# Editing a nanobody against an SCP2 domain-containing protein

Target, an SCP2 domain-containing protein from Candidatus Lokiarchaeota: MSFPKTEVRRGFAGMLWMQMERLNRNDKFKELYKDAKLTILYNLTDQPYGALIIVDKGTINVKHVKNDKETLKNQKVDASMSCRAELFFVLGGGQMSKIRMMGKMLTGKLKIKGAKKMQELQKIMALLG

Starting nanobody, numbered sequentially along its chain: QVKLEESGGGLVQAGGSLRLSCAASGRTLSGFTVGWFRQTPGKERELVAAIDGIDGATHYADSVKGRFTISRDNAKSTVYLQMNSLKPEDTAVYYCAALDQETYDIYWGPGTQVTVSS

Computed backbone of the complex, before any changes:
């Protein structure tokens, strides 16, 4: 019998996993998303690794993903957010006004693709509350 | 699918005023955040001012606060930049950009030249 392979979750992805993994034990999440399939990329443009958030049939997983052009180009995702790490944490802390966030998008410092699917992830994260 | 066109640029003496217009066609700007940018040769585009398409909140770069005012006229699908107390360092190509608040797609105008002589 071989030992099961353990997925390595480093840095940013590991931190997200520590926040999100308990969704796999949340009955409301499992019921609401039992038929869901959602893959979202968090691309930290100044970091060697970002994160892939995978919702699949009432489960959630977080995988680290290498920040290089070919790897990111090959990711088939429903939505993505790209920015420098500092901006991601400012946004996650709720300390940025809407107009300032839109300004970051206008300047190219924050790029979001798949806005509706990104909003769905926000609803999922709210279940942790 | 919105097309933007700036107007109102030109040559003005320091201390003077100009009003730039950003007119949209194809769609209204009611669901868009609109920003004015400026660029001098060899430098990156700088966000000058922005206005939210829903609640009307505004943002200004420190270098233009108190001198420039952004506003919108939804009936005309137009956003304005009133530029007062102009300085030679305000000389640039001014661009408007519209960010769709639902899709986050960004549309750019071709730009208009503003030249402030001393």
């Amino acid at each position: 019998m071989s030992f099961p392979k353990t997925e390595v979750r480093r840095g940013f992805a590991g931190m997200l996993w520590m926040q999100m993994e308990r969704l796999n034990r949340n009955d409301k999440f499992k019921e609401l998303y039992k038929d869901a399939k959602l893959t979202i990329l968090y691309n930290l443009t100044d970091q060697p690794y970002g994160a892939l958030i995978i919702v699949d049939k009432g489960t959630i997983n977080v995988k680290h993903v290498k920040n290089d052009k070919e790897t990111l180009k090959n990711q088939k995702v429903d939505a993505s957010m790209s920015c420098r790490a500092e901006l991601f944490f400012v946004l996650g802390g709720g300390q940025m006004s809407k107009i300032r966030m839109m300004g970051k998008m206008l300047t190219g410092k924050l790029k979001i693709k798949g806005a509706k699917k990104m909003q769905e992830l926000q609803k999922i994260m709210a279940l942790l509350g | 699918q919105v097309k933007l066109e700036e107007s109102g640029g030109g040559l003005v003496q320091a201390g003077g005023s100009l009003r730039l217009s950003c007119a949209a066609s194809g769609r209204t700007l009611s669901g868009f955040t609109v920003g004015w940018f400026r660029q001098t040769p060899g430098k990156e585009r700088e966000l000058v001012a922005a206005i939210d398409g829903i609640d009307g909140a505004t943002h200004y770069a420190d270098s233009v606060k108190g001198r420039f005012t952004i506003s919108r006229d939804n009936a005309k699908s137009t956003v304005y930049l009133q530029m007062n107390s102009l300085k030679p360092e305000d000389t640039a190509v001014y661009y408007c950009a519209a960010l769709d608040q639902e899709t986050y797609d960004i549309y750019w105008g071709p730009g208009t030249q503003v030249t402030v002589s001393s």

All structures and outcomes here are computed predictions, untested by experiment.

## Round 1: T33→V

Upon T33→V, the complex is predicted to form about as readily. Valine swaps a hydroxyl for a methyl in CDR1 and rests against target M102, as threonine does. Binder Q101 gains a hydrogen bond to target K98, without evident benefit. The parent, meaning the best design so far, stays unchanged.

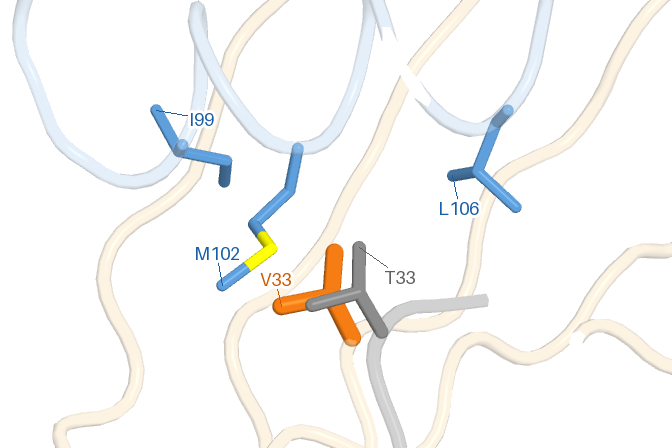
T33→V near target I99, M102 and L106, with the old side chain gray, the new one orange and target residues blue. Dashes in these pictures mark polar contacts in a single prediction; the text counts only contacts that most of the models share.

## Round 2: A57→S + I106→K

Within the binder, A57→S + I106→K increases predicted affinity. CDR2 position 57 only grazes target I99 either way. In CDR3, lysine keeps isoleucine's contact with target L106 and adds a hydrogen bond to the target's M105 backbone, while binder H59 gains contact with target R100. Lysine's long stem and polar tip may explain the gain, though neither edit is isolated. Both carry forward.

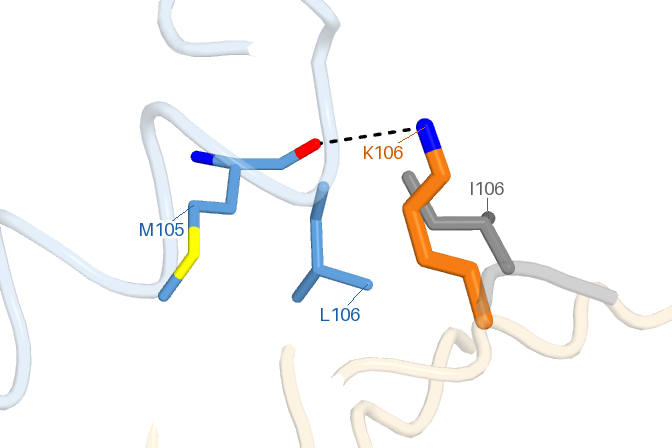
I106→K beside target M105 and L106.

## Round 3: T58→F + Y104→I

For T58→F + Y104→I, predicted binding points sharply downward. In the parent, T58 in CDR2 hardly reaches target I99, whereas Y104 in CDR3 lies across target M105, I112 and A115. Losing that broad ring is a plausible cause, but the variant has no reliable docked structure to inspect. Neither edit is kept.

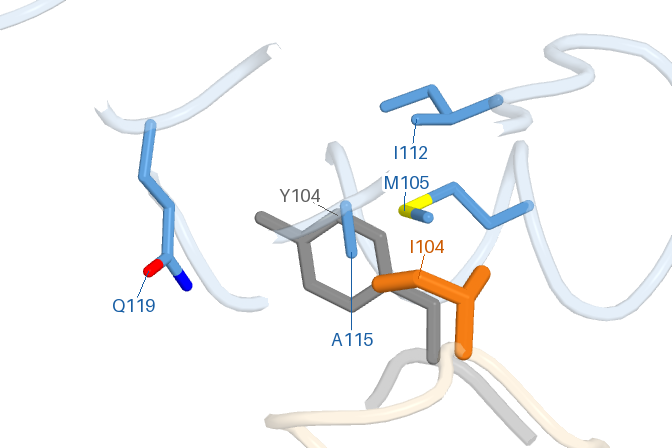
Y104→I with target M105, I112, A115 and Q119.

## Round 4: D52→S + A98→K

I'd call D52→S + A98→K a heavy loser for predicted binding. Serine cannot make the salt bridge from D52 in CDR2 to target K98. Lysine adds bulk and charge in CDR3, where A98 only brushes target L106. Either could explain why no convincing complex emerges, and both are dropped.

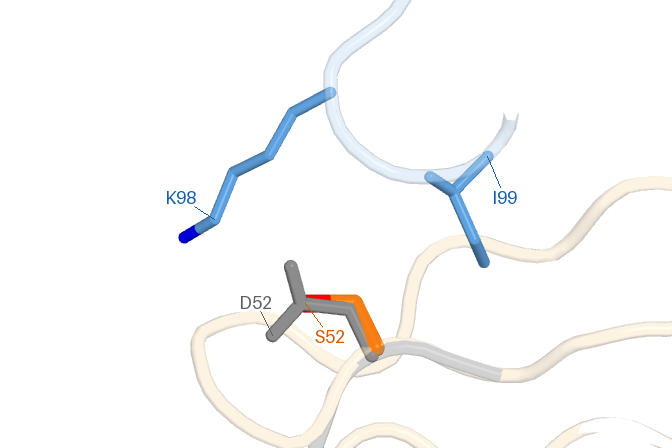
D52→S near target K98 and I99, with the variant laid onto the parent's pose.

## Round 5: L99→I

Upon L99→I, the complex is predicted to form more readily. Both side chains at this CDR3 position nestle against the target's helical M102, M105 and L106. Binder Y104 now also reaches target M102, and framework W108 hydrogen-bonds to the target's L106 backbone. Isoleucine branches nearer the main chain, which may seat the loop better. The edit joins the parent.

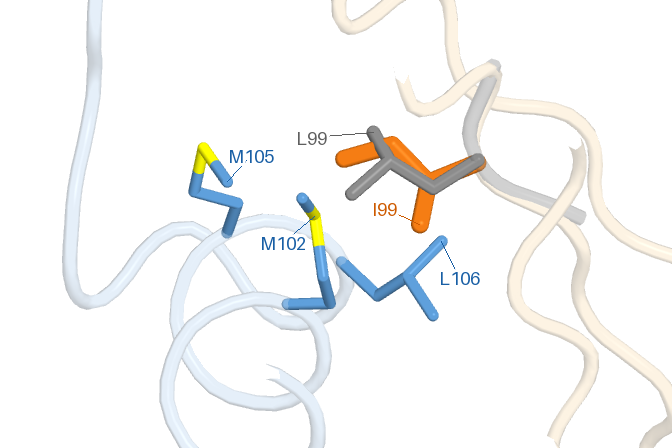
L99→I against target M102, M105 and L106.

## Round 6: A50→D + D52→E

The A50→D + D52→E change greatly decreases predicted affinity, leaving no dependable pose. Aspartate puts a charge in CDR2 where alanine touches the hydrophobic target I99. Glutamate keeps the charge of D52 but is longer, which may misalign the bridge to target K98. Both are discarded.

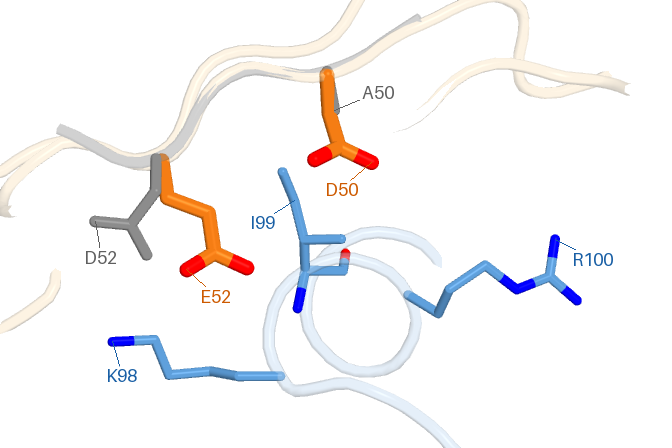
A50→D + D52→E near target K98, I99 and R100, with the variant laid onto the parent's pose.

## Round 7: T103→D

For T103→D, predicted binding stays about level. Either residue at this CDR3 position only skims target A115, so the new charge probably remains in solvent. The parent keeps threonine.

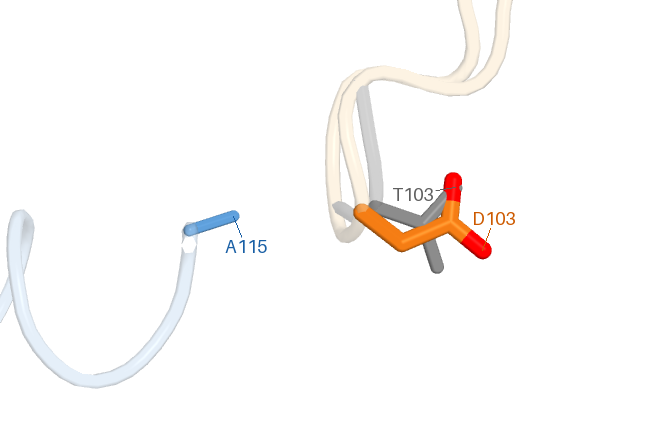
T103→D near target A115.

## Round 8: T33→N + T103→V

I'd expect T33→N + T103→V to lose badly on binding. No trustworthy pose results. Since binder position 103 is peripheral and tolerates aspartate, suspicion falls on asparagine, whose polar amide seems ill suited to the contact T33 makes with target M102. The parent stands.

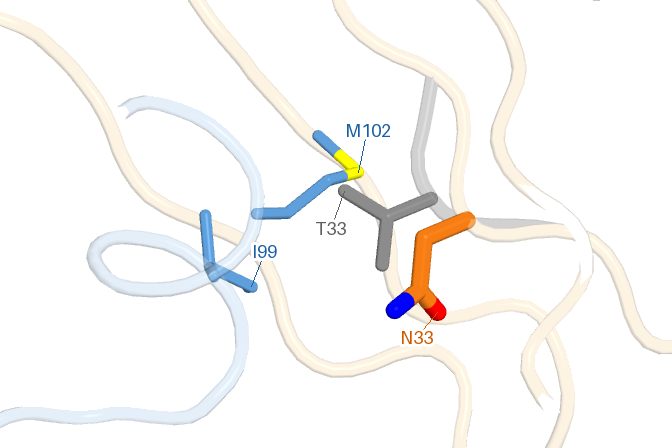
T33→N beside target I99 and M102.

## Round 9: S57→D + Q101→Y

Upon S57→D + Q101→Y, the modelled complex forms far less readily. Binder position 57 still just grazes target I99. In CDR3, Q101 lies against target M102, but tyrosine leans on target K98 instead. The binder loses D52's salt bridge to that lysine and W108's hydrogen bond to the target's L106 backbone. The ring may displace the lysine, though the added charge could contribute. Neither edit stays.

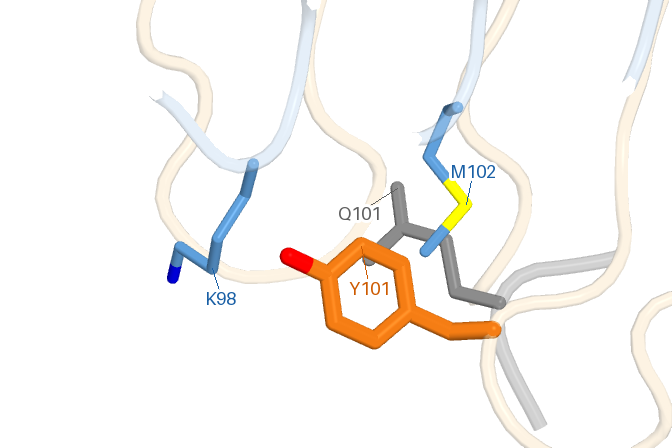
Q101→Y with target K98 and M102.

## Round 10: T33→V

Within the current binder, T33→V increases predicted affinity. Both residues contact target M102, so the contacts do not explain the gain, although valine is a natural partner for methionine. The same edit is neutral in round 1, suggesting that its value depends on the edits adopted since. It carries forward.

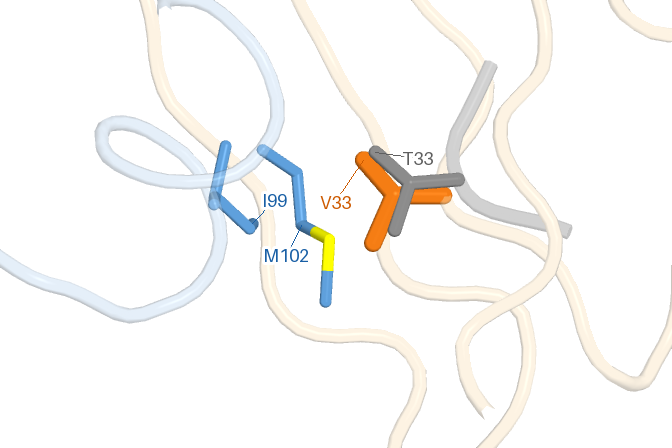
T33→V beside target I99 and M102.

## Round 11: S57→A + I99→L

For S57→A + I99→L, predicted binding heads downward. Alanine, like serine, scarcely meets target I99, and leucine still touches target M102, M105 and L106. However, binder D52 loses contact with target I99, and binder Y104 with target M102. This fits round 5, where isoleucine appears to help position its neighbours. Both reversions are rejected.

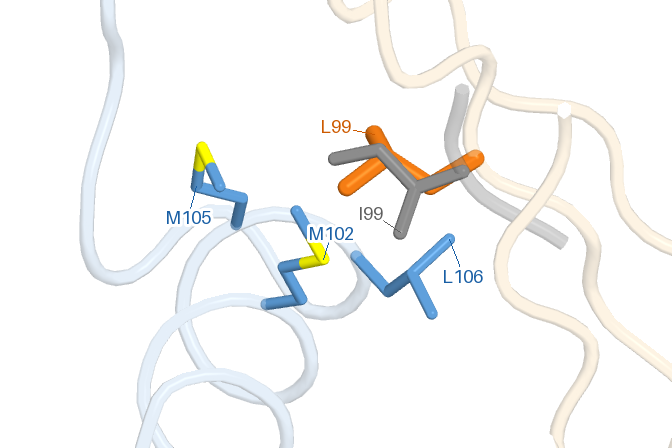
I99→L against target M102, M105 and L106.

## Round 12: I51→V + Y104→R

I'd call I51→V + Y104→R a major loser for modelled binding. In CDR2, valine faintly touches target I99, where isoleucine has no lasting contact. Arginine keeps tyrosine's contacts with target M102 and M105 but misses I112 and A115, likely uncovering part of a hydrophobic patch. The parent is unchanged.

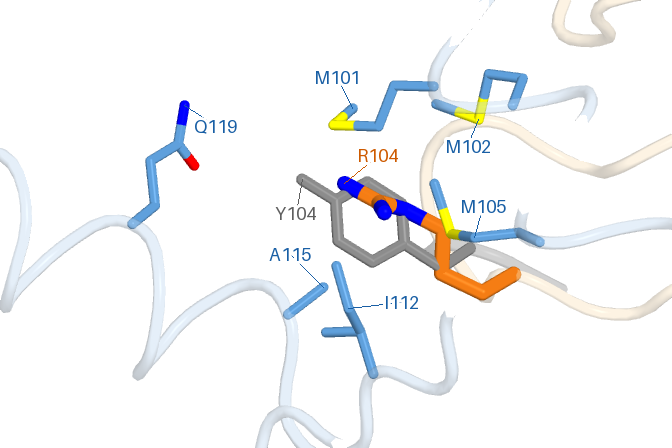
Y104→R with target M102, M105, I112, A115 and Q119.

## Round 13: D52→Y

Upon D52→Y, the complex is predicted to form far less readily, and no credible pose remains. Aspartate pairs with target K98 and touches target I99, while tyrosine is neutral and much larger. With rounds 4 and 6, this suggests the site needs both a negative charge and a short reach. D52 stays.

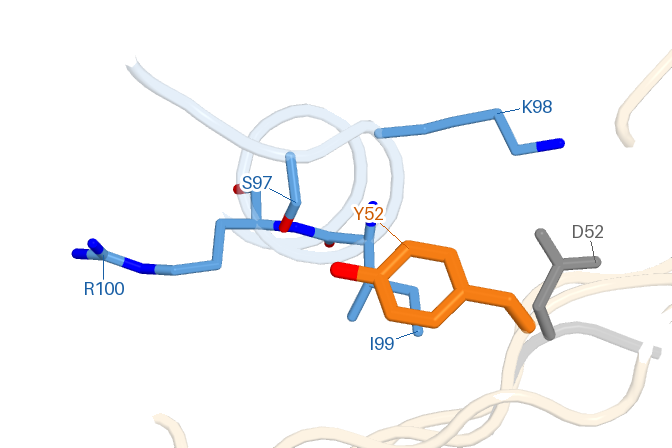
D52→Y near target K98 and I99, with the variant laid onto the parent's pose.

## Round 14: A50→G + Y107→N

The A50→G + Y107→N change increases predicted affinity. Binder position 50 now only grazes target I99 with either residue, and asparagine gives up tyrosine's faint CDR3 contact with target L106. The gains lie elsewhere: binder V33 reaches target I99, framework F37 meets target G103, and the binder's Q101 backbone hydrogen-bonds to target Q119. Smaller side chains may let the surfaces settle closer. Both edits enter the parent.

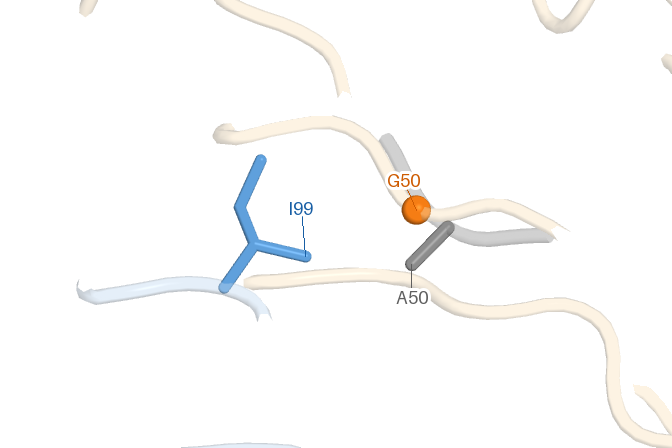
A50→G beside target I99.

## Round 15: Y104→R

For Y104→R alone, predicted binding moves downward. Arginine retains target M102 and M105 but loses I112, A115 and Q119, including tyrosine's hydrogen bond to Q119. Hydrogen bonds also vanish from the binder's Q101 and E102 backbones to target Q119, and from binder W108 to the target's L106 backbone. The ring seems to brace the whole loop, and it stays.

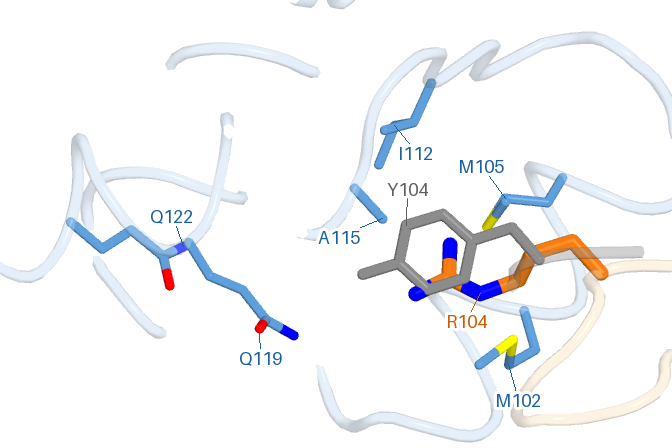
Y104→R with target M102, M105, I112, A115 and Q119.

## Round 16: S57→G + A97→P

I'd call S57→G + A97→P a loser for predicted binding. Glycine still skims target I99, and proline at the base of CDR3 touches target L106 as alanine does. The contacts offer no explanation, though both edits alter backbone flexibility. Neither is kept.

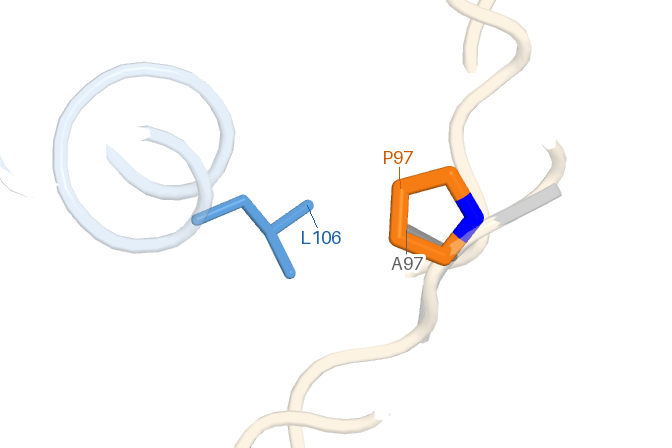
A97→P beside target L106.

## What this target wants from a binder

The best design comes from round 14 and is predicted to bind far better than the start, with a confidently modelled interface. It carries T33→V + A50→G + A57→S + L99→I + I106→K + Y107→N.

Final sequence: QVKLEESGGGLVQAGGSLRLSCAASGRTLSGFVVGWFRQTPGKERELVAGIDGIDGSTHYADSVKGRFTISRDNAKSTVYLQMNSLKPEDTAVYYCAAIDQETYDKNWGPGTQVTVSS

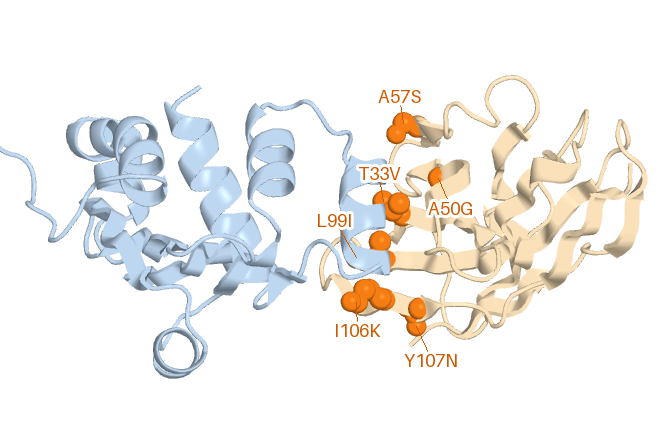
The final complex, with the target pale blue, the binder pale orange and side chains that differ from the start as orange spheres.

The predictions favor hydrophobic cover for the target's helical I99, M102, M105 and L106. The binder supplies branched V33 and I99, supported by A97, the stem of K106, and framework F37 and W108. Tyrosine at binder position 104 extends that cover to target I112 and A115 and hydrogen-bonds to Q119.

Around this core, the models favor a short acid, binder D52, facing target K98, with binder Q101 hydrogen-bonding to the same lysine. Binder H59 rests on target I99 and R100, and framework E44 pairs with target K109, though neither is varied here.

The predictions argue against replacing binder D52 or Y104, or returning binder position 99 to leucine. On the weaker evidence of paired edits, they also discourage an amide at binder position 33, a charge at 50, and bulky residues at 98 or 101.